A proline sits just beyond the end of a helix, with a pair of glutamates before it and a glycine after. That proline is our landmark on today's target, the gibberellin receptor GID1B of flowering plants. The binder is an antibody Fv, and each chain is numbered sequentially, without an antibody numbering scheme.

Here is the target: MASSGKDSKVHVYLAGDSSGGNIAHHVAVRAAEEPGVEVLGNILLHPLFGGQERTESERKLDGKYFVRIQDRDWYWRAYLPEGEDRDHPACNVFGPRSHSLEGLNFPKSLIVVAGLDLLKDWQLRYVEGLKKSGQEVTLLYL

And here is the starting design: VH: EVQLQQSGAELVKPGASVKLSCTSSGFKPTANQLQWVKQRPEEGLEWIGRILTYDREIKYDPKFQGKATITVDTSSNTAYLQLNSLTSEDTALYYCTRFFKRRRKYYMYWGQGTLVTVSA VL: DIQMTQSPASLSASVGETVTITCRASGNIDNNLSWFQQKQGKSPQLLVYSVSKLADGVPSRFSGSGSGTQYSLKINSLQPEDFGTYYCQHYDDDPYTFGGGTKLEIK

In silico complex, binder last:
Amino acid sequence: MASSGKDSKVHVYLAGDSSGGNIAHHVAVRAAEEPGVEVLGNILLHPLFGGQERTESERKLDGKYFVRIQDRDWYWRAYLPEGEDRDHPACNVFGPRSHSLEGLNFPKSLIVVAGLDLLKDWQLRYVEGLKKSGQEVTLLYL
Amino acid sequence: EVQLQQSGAELVKPGASVKLSCTSSGFKPTANQLQWVKQRPEEGLEWIGRILTYDREIKYDPKFQGKATITVDTSSNTAYLQLNSLTSEDTALYYCTRFFKRRRKYYMYWGQGTLVTVSA
Amino acid sequence: DIQMTQSPASLSASVGETVTITCRASGNIDNNLSWFQQKQGKSPQLLVYSVSKLADGVPSRFSGSGSGTQYSLKINSLQPEDFGTYYCQHYDDDPYTFGGGTKLEIK
Repeated sequence: MASSGKDSKVHVYLAGDSSGGNIAHHVAVRAAEEPGVEVLGNILLHPLFGGQERTESERKLDGKYFVRIQDRDWYWRAYLPEGEDRDHPACNVFGPRSHSLEGLNFPKSLIVVAGLDLLKDWQLRYVEGLKKSGQEVTLLYL
Repeated sequence: EVQLQQSGAELVKPGASVKLSCTSSGFKPTANQLQWVKQRPEEGLEWIGRILTYDREIKYDPKFQGKATITVDTSSNTAYLQLNSLTSEDTALYYCTRFFKRRRKYYMYWGQGTLVTVSA
Repeated sequence: DIQMTQSPASLSASVGETVTITCRASGNIDNNLSWFQQKQGKSPQLLVYSVSKLADGVPSRFSGSGSGTQYSLKINSLQPEDFGTYYCQHYDDDPYTFGGGTKLEIK
């Protein structure tokens, strides 16, 4: 989602849930590389991130609340280029193949995490990754 | 301190190709934009194209499509500009420049330029 | 593609004078405009971005203004170090086109 101010610049706030939250993250990174777009805030609801590692929330919540880990794996297989795995930077945004966001003009972020989300631990790792990169982040744990 | 060091002057024949380099040091932002700019004395500055270093997307001015190819080697923090099928119109000074944003301010750092002379 | 028409092509002025350089865009660039200064034999340097924001280290005697398709760079009380060539550039969408330049010479 974008909101444009009246003065001479496009001031943008991004919001997304699940896969939209993943997209909002990558749009914010892209905007940091380009003049003329200023992303001021990023609101991510249960953002879809992952990796090759299996987390405790994935192991414990698999199949319990309408989502199985195989459904998430299928999503990534369909989304990622052939031959890639879930450590691809599009999926594992603070993983071994991803770059640090240190020094980047990244927006302040609000990350909403549900305690019963299969991907809870990936979302908490995202919050920690932003903090370790020196970025402003607020966690809302529900 | 950010510095962009470009390769040395080139004297080449018409029809040949040349590959210019631009090595960055002291640079911290991982997501930034590297651009190439041409300057002929009488035509001023011309934007050739750019690469987004995180996203890897490349865009060219249509006038340079097919003439110029931008590539990067992230392990050496070096960008390249290849110019093909050289003519006298390609004789120019070629700059690399890096653009990034920090705390809502714009920063641009420029290389020293590489002179390419195309001579029969 | 947006074309930038810069005027004047050259300008002679004395130290202490105030000068204005203009750029016209062939379409709306949504205030995505920068000004660059290039001194003889040197690389260009960013002077102004987003129409009116000064790059770090740029003296306050420089000011930019404009909107839509019309933009200006004003230099108050010229100093000896201000002589050189000035370029506008838009960055609304690729390609990021430069104006033709304005050579500012000492009278």

Our landmark is Pro35. The helix before it presents Val29, Arg30 and Glu33, and a neighbouring loop runs from His99 to Asn105. Every structure I describe is computed, and the effect of each substitution is inferred from those models, with nothing measured. Each design is built on the running best and compared with it.

## Design 1: heavy-chain 33, 52 and 54

In our computational screen, changing heavy-chain glutamine 33 to tyrosine, leucine 52 to glutamine and tyrosine 54 to threonine is predicted to weaken binding greatly.

In the starting design, Gln33 hydrogen-bonds to the backbone of target Glu33. Leu52 lies against target Arg30, Glu33 and Glu34, while Tyr54 covers target Val29 and His99. The variant has no reliable pose, so we cannot see its contacts or apportion the blame. We keep the starting design.

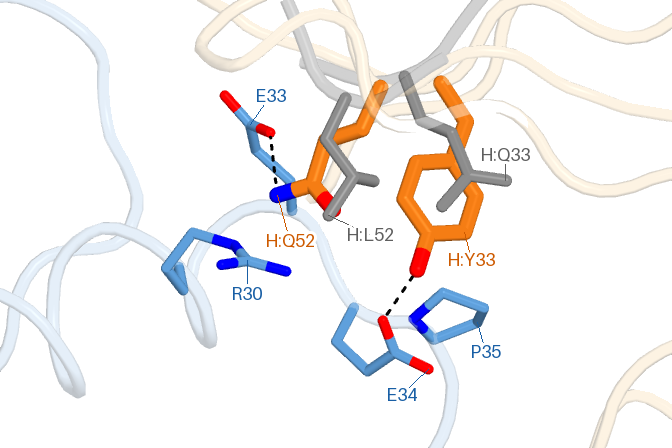
Heavy-chain glutamine 33 to tyrosine and leucine 52 to glutamine near target Arg30, Glu33, Glu34 and Pro35, with old side chains gray, new ones orange and target residues blue. Only one of the repeated predictions is pictured each time, with dashes for its possible hydrogen bonds; the text goes by what most predictions agree on, which may be fewer bonds.

## Design 2: heavy-chain 55 and 99, light-chain 91

Next we evaluate heavy-chain aspartate 55 to asparagine and phenylalanine 99 to tyrosine, with light-chain tyrosine 91 to leucine. This binder is modelled as binding far more weakly than the running best.

Heavy-chain Asp55 forms a salt bridge with target Arg30, which a neutral asparagine cannot do. Heavy-chain Phe99 and light-chain Tyr91 both rest against target Pro35. The model cannot place this variant with confidence, and any of the three changes could be responsible.

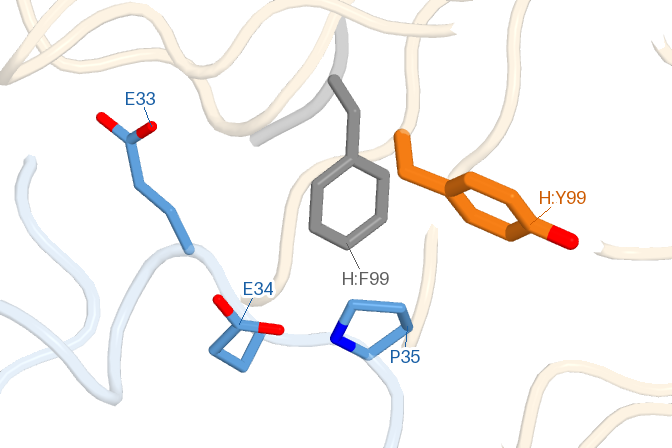
Heavy-chain phenylalanine 99 to tyrosine beside target Glu33, Glu34 and Pro35.

## Design 3: light-chain 91

Light-chain tyrosine 91 to arginine, on its own, leaves the predicted hold on the target much looser than that of the running best.

The tyrosine lies against target Pro35 and Gly36, which offer no charged side chain to pair with. Aromatic rings stack well on proline, so I infer that a flexible, charged arginine is a poor replacement, although there is no dependable pose to check.

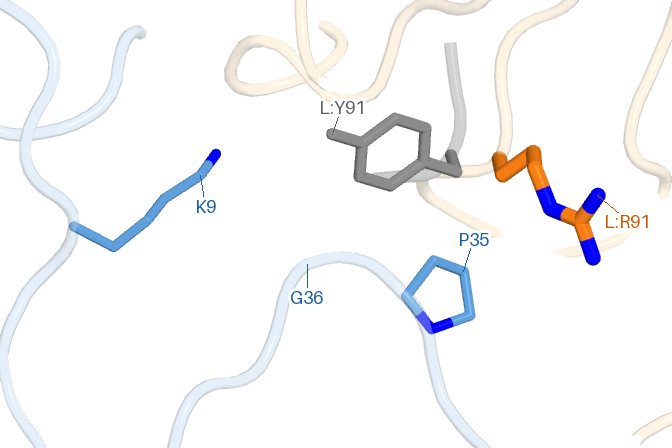
Light-chain tyrosine 91 to arginine near target Lys9, Pro35 and Gly36.

## Design 4: heavy-chain 29

Heavy-chain proline 29 to valine is expected to leave affinity for the target about intact.

The proline only grazes target Glu102, and the valine only grazes target Leu104. Light-chain Asn31 also loses touch with target Ser8, at no evident cost. Both spots appear peripheral, and the starting design remains our running best.

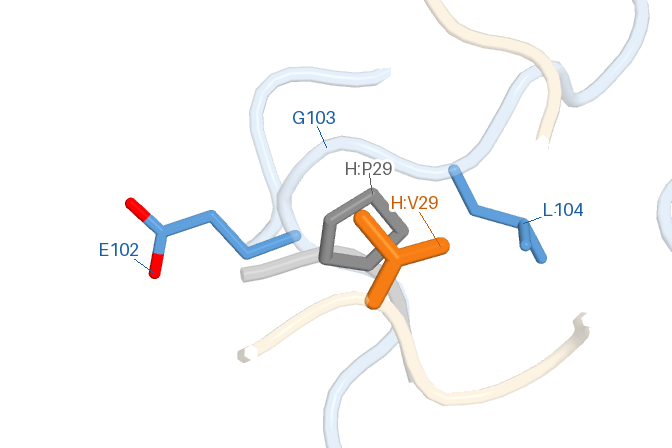
Heavy-chain proline 29 to valine near target Glu102, Gly103 and Leu104.

## Design 5: light-chain 96

As for predicted binding, the light-chain tyrosine 96 to serine variant is impaired.

Tyr96 is another ring pressed against target Pro35, whereas the serine makes no lasting contact with the target. It is probably too short to reach, leaving that side of the proline less covered. The tyrosine stays.

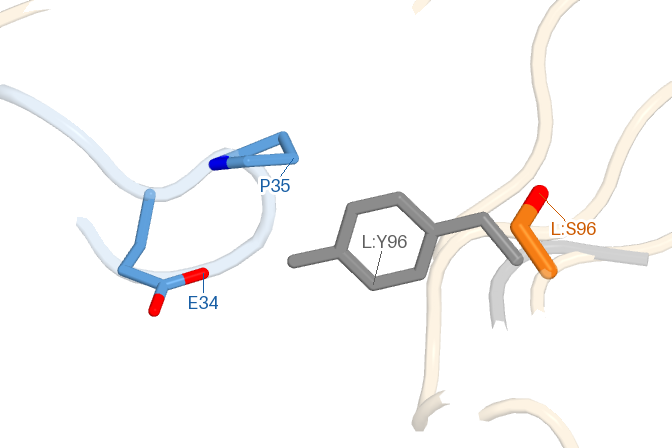
Light-chain tyrosine 96 to serine beside target Glu34 and Pro35.

## Design 6: heavy-chain 99

In the model, heavy-chain phenylalanine 99 to glycine renders the binder far less sticky toward the target.

The phenylalanine sits against target Glu34 and Pro35. Glycine removes that whole side chain and loosens the backbone at the base of heavy-chain CDR3. No trustworthy pose emerges, which suggests that the ring helps seat the antibody.

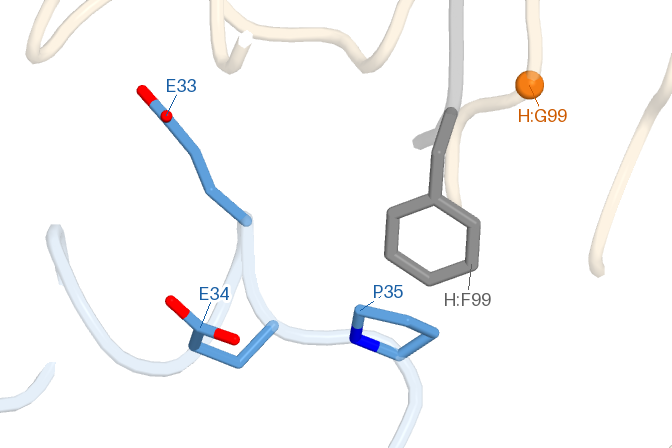
Heavy-chain phenylalanine 99 to glycine beside target Glu33, Glu34 and Pro35.

## Design 7: heavy-chain 99 again

Our screen predicts that heavy-chain phenylalanine 99 to arginine weakens binding severely.

You might expect a positive charge to be welcome beside target Glu33 and Glu34, yet the model finds no convincing arrangement. The phenylalanine's job is probably nonpolar packing against Pro35 and the carbon chain of Glu34, and nearby acids do not make this a place for a base.

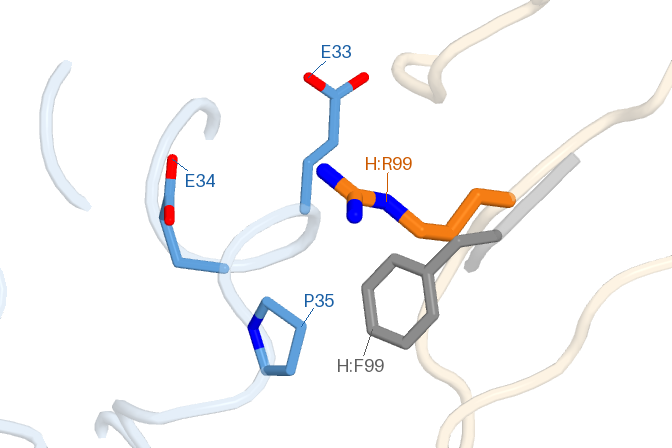
Heavy-chain phenylalanine 99 to arginine beside target Glu33, Glu34 and Pro35.

## Design 8: heavy-chain 104

We evaluate heavy-chain arginine 104 to lysine, and this binder is predicted to bind about as strongly as the running best.

The arginine touches target Leu40 and uses its backbone to hydrogen-bond with target Asn105. Lysine gives up the Leu40 contact but keeps the bond, which needs no particular side chain. Elsewhere, heavy-chain Asn32 gains a backbone bond to target Glu33, and light-chain Asn31 leaves target Ser8. We stay with arginine.

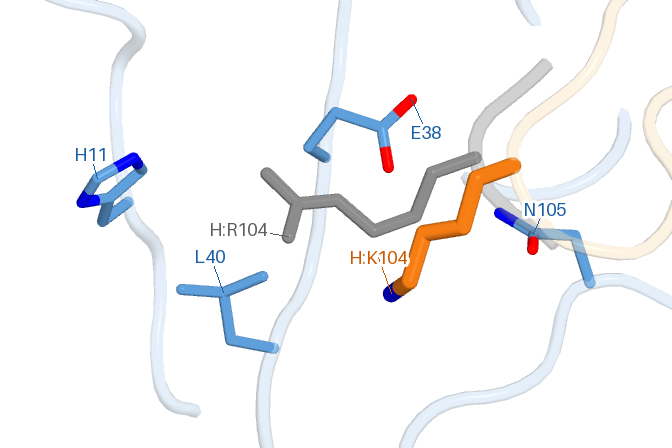
Heavy-chain arginine 104 to lysine among target His11, Glu38, Leu40 and Asn105.

## Design 9: heavy-chain 29, 31 and 101

Together, heavy-chain proline 29 to serine, alanine 31 to valine and lysine 101 to histidine leave the modelled hold on the target tighter.

Ser29 merely brushes target Ser100. Val31 keeps the alanine's contacts with target Glu33 and Leu104 and extends to target Val29, as suits a larger nonpolar group. Lys101 has a salt bridge with target Glu38 and bonds to the backbone of target Ala31, Glu34 and Val37. His101 surrenders those, still lies against target Ala32 and Asn105, and hydrogen-bonds to Asn105 through both backbone and side chain.

The neighbours adjust too: heavy-chain Thr30 trades its bond to target Ser100 for one to His99, Tyr54 bonds to target His26, and Arg102 to the backbone of target Glu102. No single substitution can claim the gain, and all three enter the new running best.

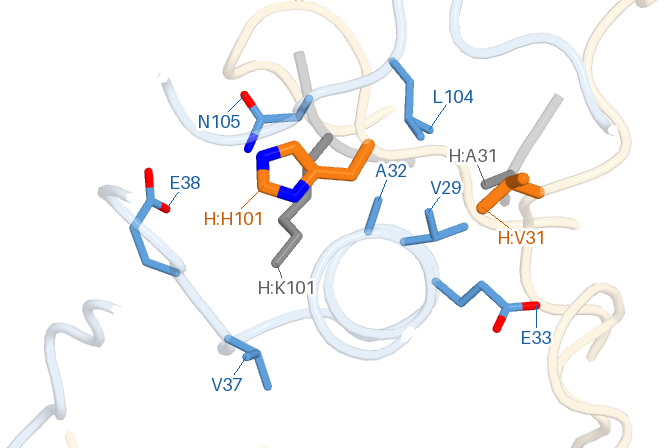
Heavy-chain lysine 101 to histidine and alanine 31 to valine among target Val29, Ala32, Glu33, Val37, Glu38, Leu104 and Asn105.

## Design 10: light-chain 96

Light-chain tyrosine 96 to isoleucine is expected to lower affinity for the target sharply.

We again remove a ring from target Pro35, and this time the model cannot settle on a pose. Taken with the serine result, this suggests that the position needs tyrosine's reach or flat face, and that being hydrophobic is not enough. The contacts do not explain why isoleucine costs more than serine did in the earlier background.

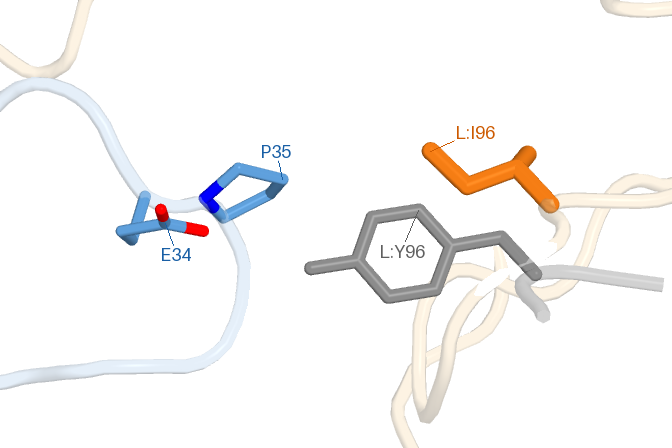
Light-chain tyrosine 96 to isoleucine beside target Glu34 and Pro35.

## Design 11: light-chain 94

In terms of computed binding, the light-chain aspartate 94 to tyrosine variant is essentially unchanged.

The aspartate has no persistent target contact, while the tyrosine hydrogen-bonds to target Glu34. Meanwhile heavy-chain Asp55 comes close to the like charge of target Glu33. These may offset each other, or the new bond may be worth little in competition with water. We do not carry it forward.

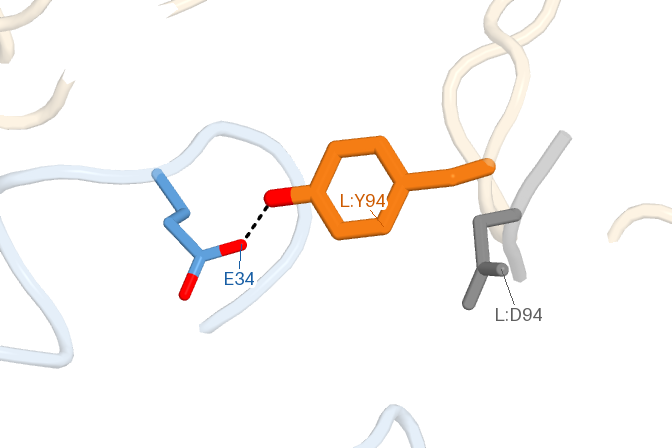
Light-chain aspartate 94 to tyrosine near target Glu34.

## Design 12: heavy-chain 99

Heavy-chain phenylalanine 99 to tyrosine, now alone, is predicted to make the binder much less sticky toward the target.

In the running best, the ring nestles against target Glu33, Glu34 and Pro35. Adding just a hydroxyl leaves us without a credible pose, perhaps because it has neither room nor a partner. This substitution could therefore have been enough to sink Design 2. Glycine, arginine and tyrosine all point to a snug, nonpolar seat.

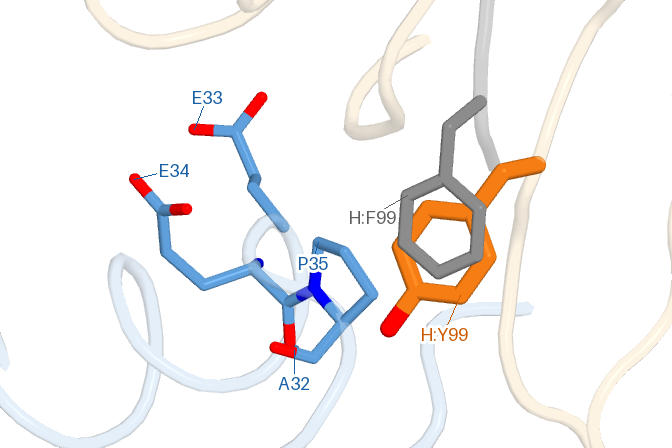
Heavy-chain phenylalanine 99 to tyrosine beside target Ala32, Glu33, Glu34 and Pro35.

## Design 13: heavy-chain 52

In our screen, heavy-chain leucine 52 to glycine is predicted to strengthen binding.

The leucine lies across target Arg30, Glu33 and Glu34, whereas glycine hardly reaches Glu33. Around it, heavy-chain Tyr54 exchanges packing on target Glu33 for His26, Val31 reaches target His99, and Ser29 forms a backbone bond with target Ser100. Heavy-chain Thr30 and Asp55 lose their hydrogen bonds to target His99 and Glu33, respectively.

My inference is that a greasy side chain suits this charged patch poorly, and that removing it lets the loops settle. Gly52 joins the running best.

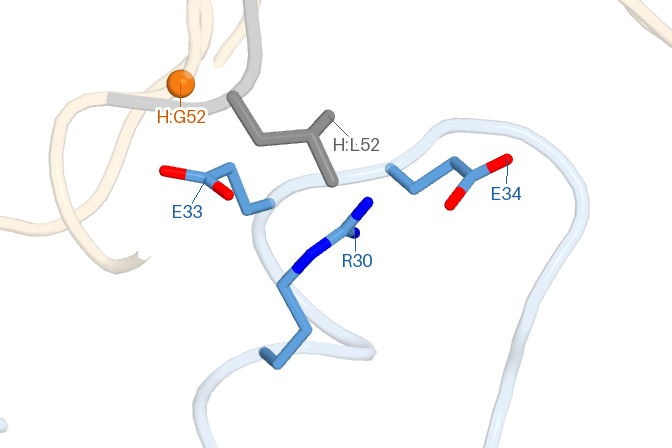
Heavy-chain leucine 52 to glycine facing target Arg30, Glu33 and Glu34.

## Design 14: heavy-chain 31, 52 and 101

We evaluate heavy-chain valine 31 to isoleucine, glycine 52 to leucine and histidine 101 to lysine. This binder is modelled as binding more weakly than the running best.

Ile31 keeps the valine's contacts and adds target Val29. Leu52 and Lys101 recover their original partners, including the lysine's salt bridge to target Glu38, but the histidine's bonds to target Asn105 disappear. The pose shifts, and heavy-chain Ser29 and Arg102 lose their bonds to the target's neighbouring loop, though Thr30 regains target His99.

The result agrees with Design 13 in disfavouring leucine, but it cannot separate the three substitutions. We keep none of them.

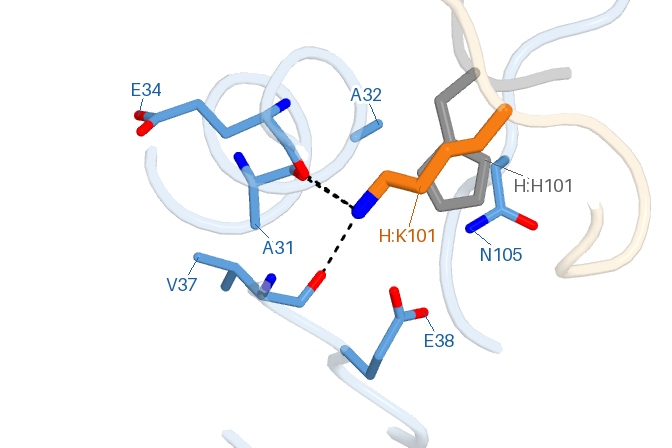
Heavy-chain histidine 101 to lysine among target Ala31, Ala32, Glu34, Val37, Glu38 and Asn105.

## Design 15: heavy-chain 103

Heavy-chain arginine 103 to proline leaves the predicted hold on the target far looser.

The arginine lies against target Gly103, and their backbones share a hydrogen bond. Proline has no amide hydrogen and restricts the backbone's shape, so it could break that pairing or distort the loop. With no reliable pose, we cannot tell which, or rule out a role for the lost side chain.

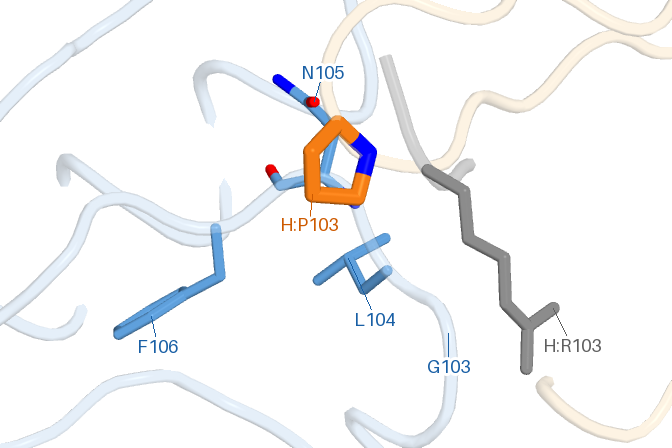
Heavy-chain arginine 103 to proline, laid onto the earlier design's pose, near target Gly103, Leu104, Asn105 and Phe106.

## Design 16: heavy-chain 104

Heavy-chain arginine 104 to glycine is expected to leave affinity roughly where it is.

In the running best this arginine makes only glancing contact with target Asn105, and the glycine bonds to that residue through its backbone. Since lysine and glycine are both tolerated, the side chain seems dispensable. With nothing gained, the arginine remains.

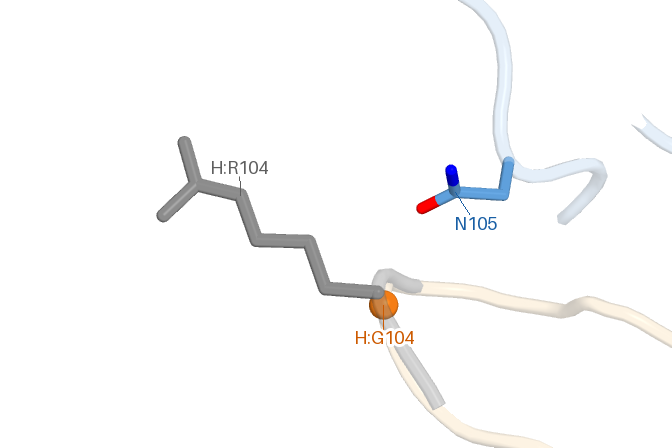
Heavy-chain arginine 104 to glycine beside target Asn105.

## Design 17: heavy-chain 102

As for predicted binding, the heavy-chain arginine 102 to methionine variant is improved.

The arginine bonds to the backbone of target Glu102 and touches target Gly103. Methionine drops the bond, stays on Gly103 and adds packing against target Leu104. A flexible, nonpolar side chain plausibly suits that leucine better than a charged one. Heavy-chain Thr30 also regains its bond to target His99, while Ser29 loses its bond to target Ser100. We carry the methionine forward.

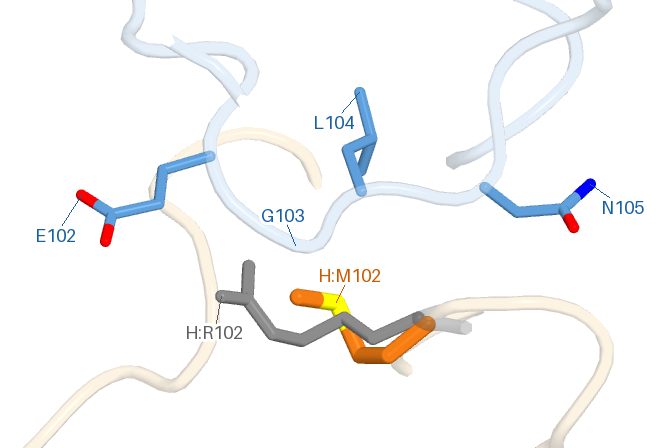
Heavy-chain arginine 102 to methionine near target Glu102, Gly103, Leu104 and Asn105.

## What this target asks of a binder

Design 17 is the overall best, with a confidently modelled interface and predicted binding far stronger than at the start. Its substitutions are all in the heavy chain: Ser29, Val31, Gly52, His101 and Met102.

Here is its sequence: VH: EVQLQQSGAELVKPGASVKLSCTSSGFKSTVNQLQWVKQRPEEGLEWIGRIGTYDREIKYDPKFQGKATITVDTSSNTAYLQLNSLTSEDTALYYCTRFFHMRRKYYMYWGQGTLVTVSA VL: DIQMTQSPASLSASVGETVTITCRASGNIDNNLSWFQQKQGKSPQLLVYSVSKLADGVPSRFSGSGSGTQYSLKINSLQPEDFGTYYCQHYDDDPYTFGGGTKLEIK

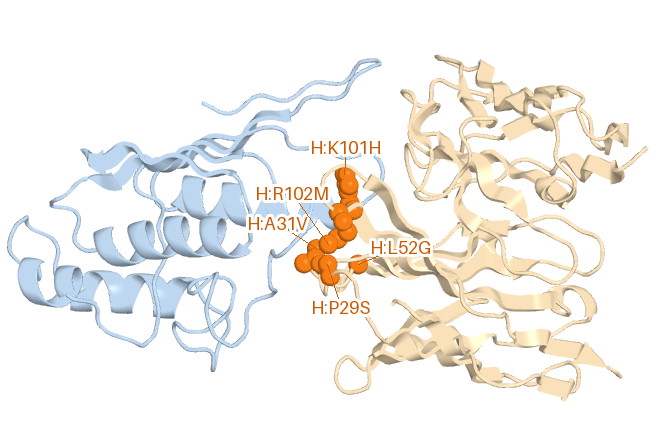
The whole final complex, with the target pale blue, the binder pale orange and the side chains that differ from the start shown as orange spheres.

Above all, the predictions favour aromatic rings around target Pro35: phenylalanine at heavy-chain 99 and tyrosines at light-chain 91 and 96. Heavy-chain Tyr106 completes that cluster, though it goes untested.

Along the target helix, they favour glycine over leucine at heavy-chain 52. The best model also keeps heavy-chain Gln33 bonded to target Glu33, Tyr54 lying on the helix, and Asp55 and Glu57 paired with target Arg30, although none is tested alone.

At the neighbouring loop, they favour nonpolar packing on target Leu104 by heavy-chain Met102, and a backbone at heavy-chain 103 that can pair with target Gly103. Heavy-chain Val31 on target Leu104 and His101 on target Asn105 fit this picture, but are supported only as part of a group. Heavy-chain 29 and 104 and light-chain 94 look permissive.

What the predictions warn against is proline at heavy-chain 103, bulk like leucine's at heavy-chain 52, and disturbing the rings around target Pro35, whether by shrinking them, adding charge, or giving heavy-chain Phe99 so much as a hydroxyl.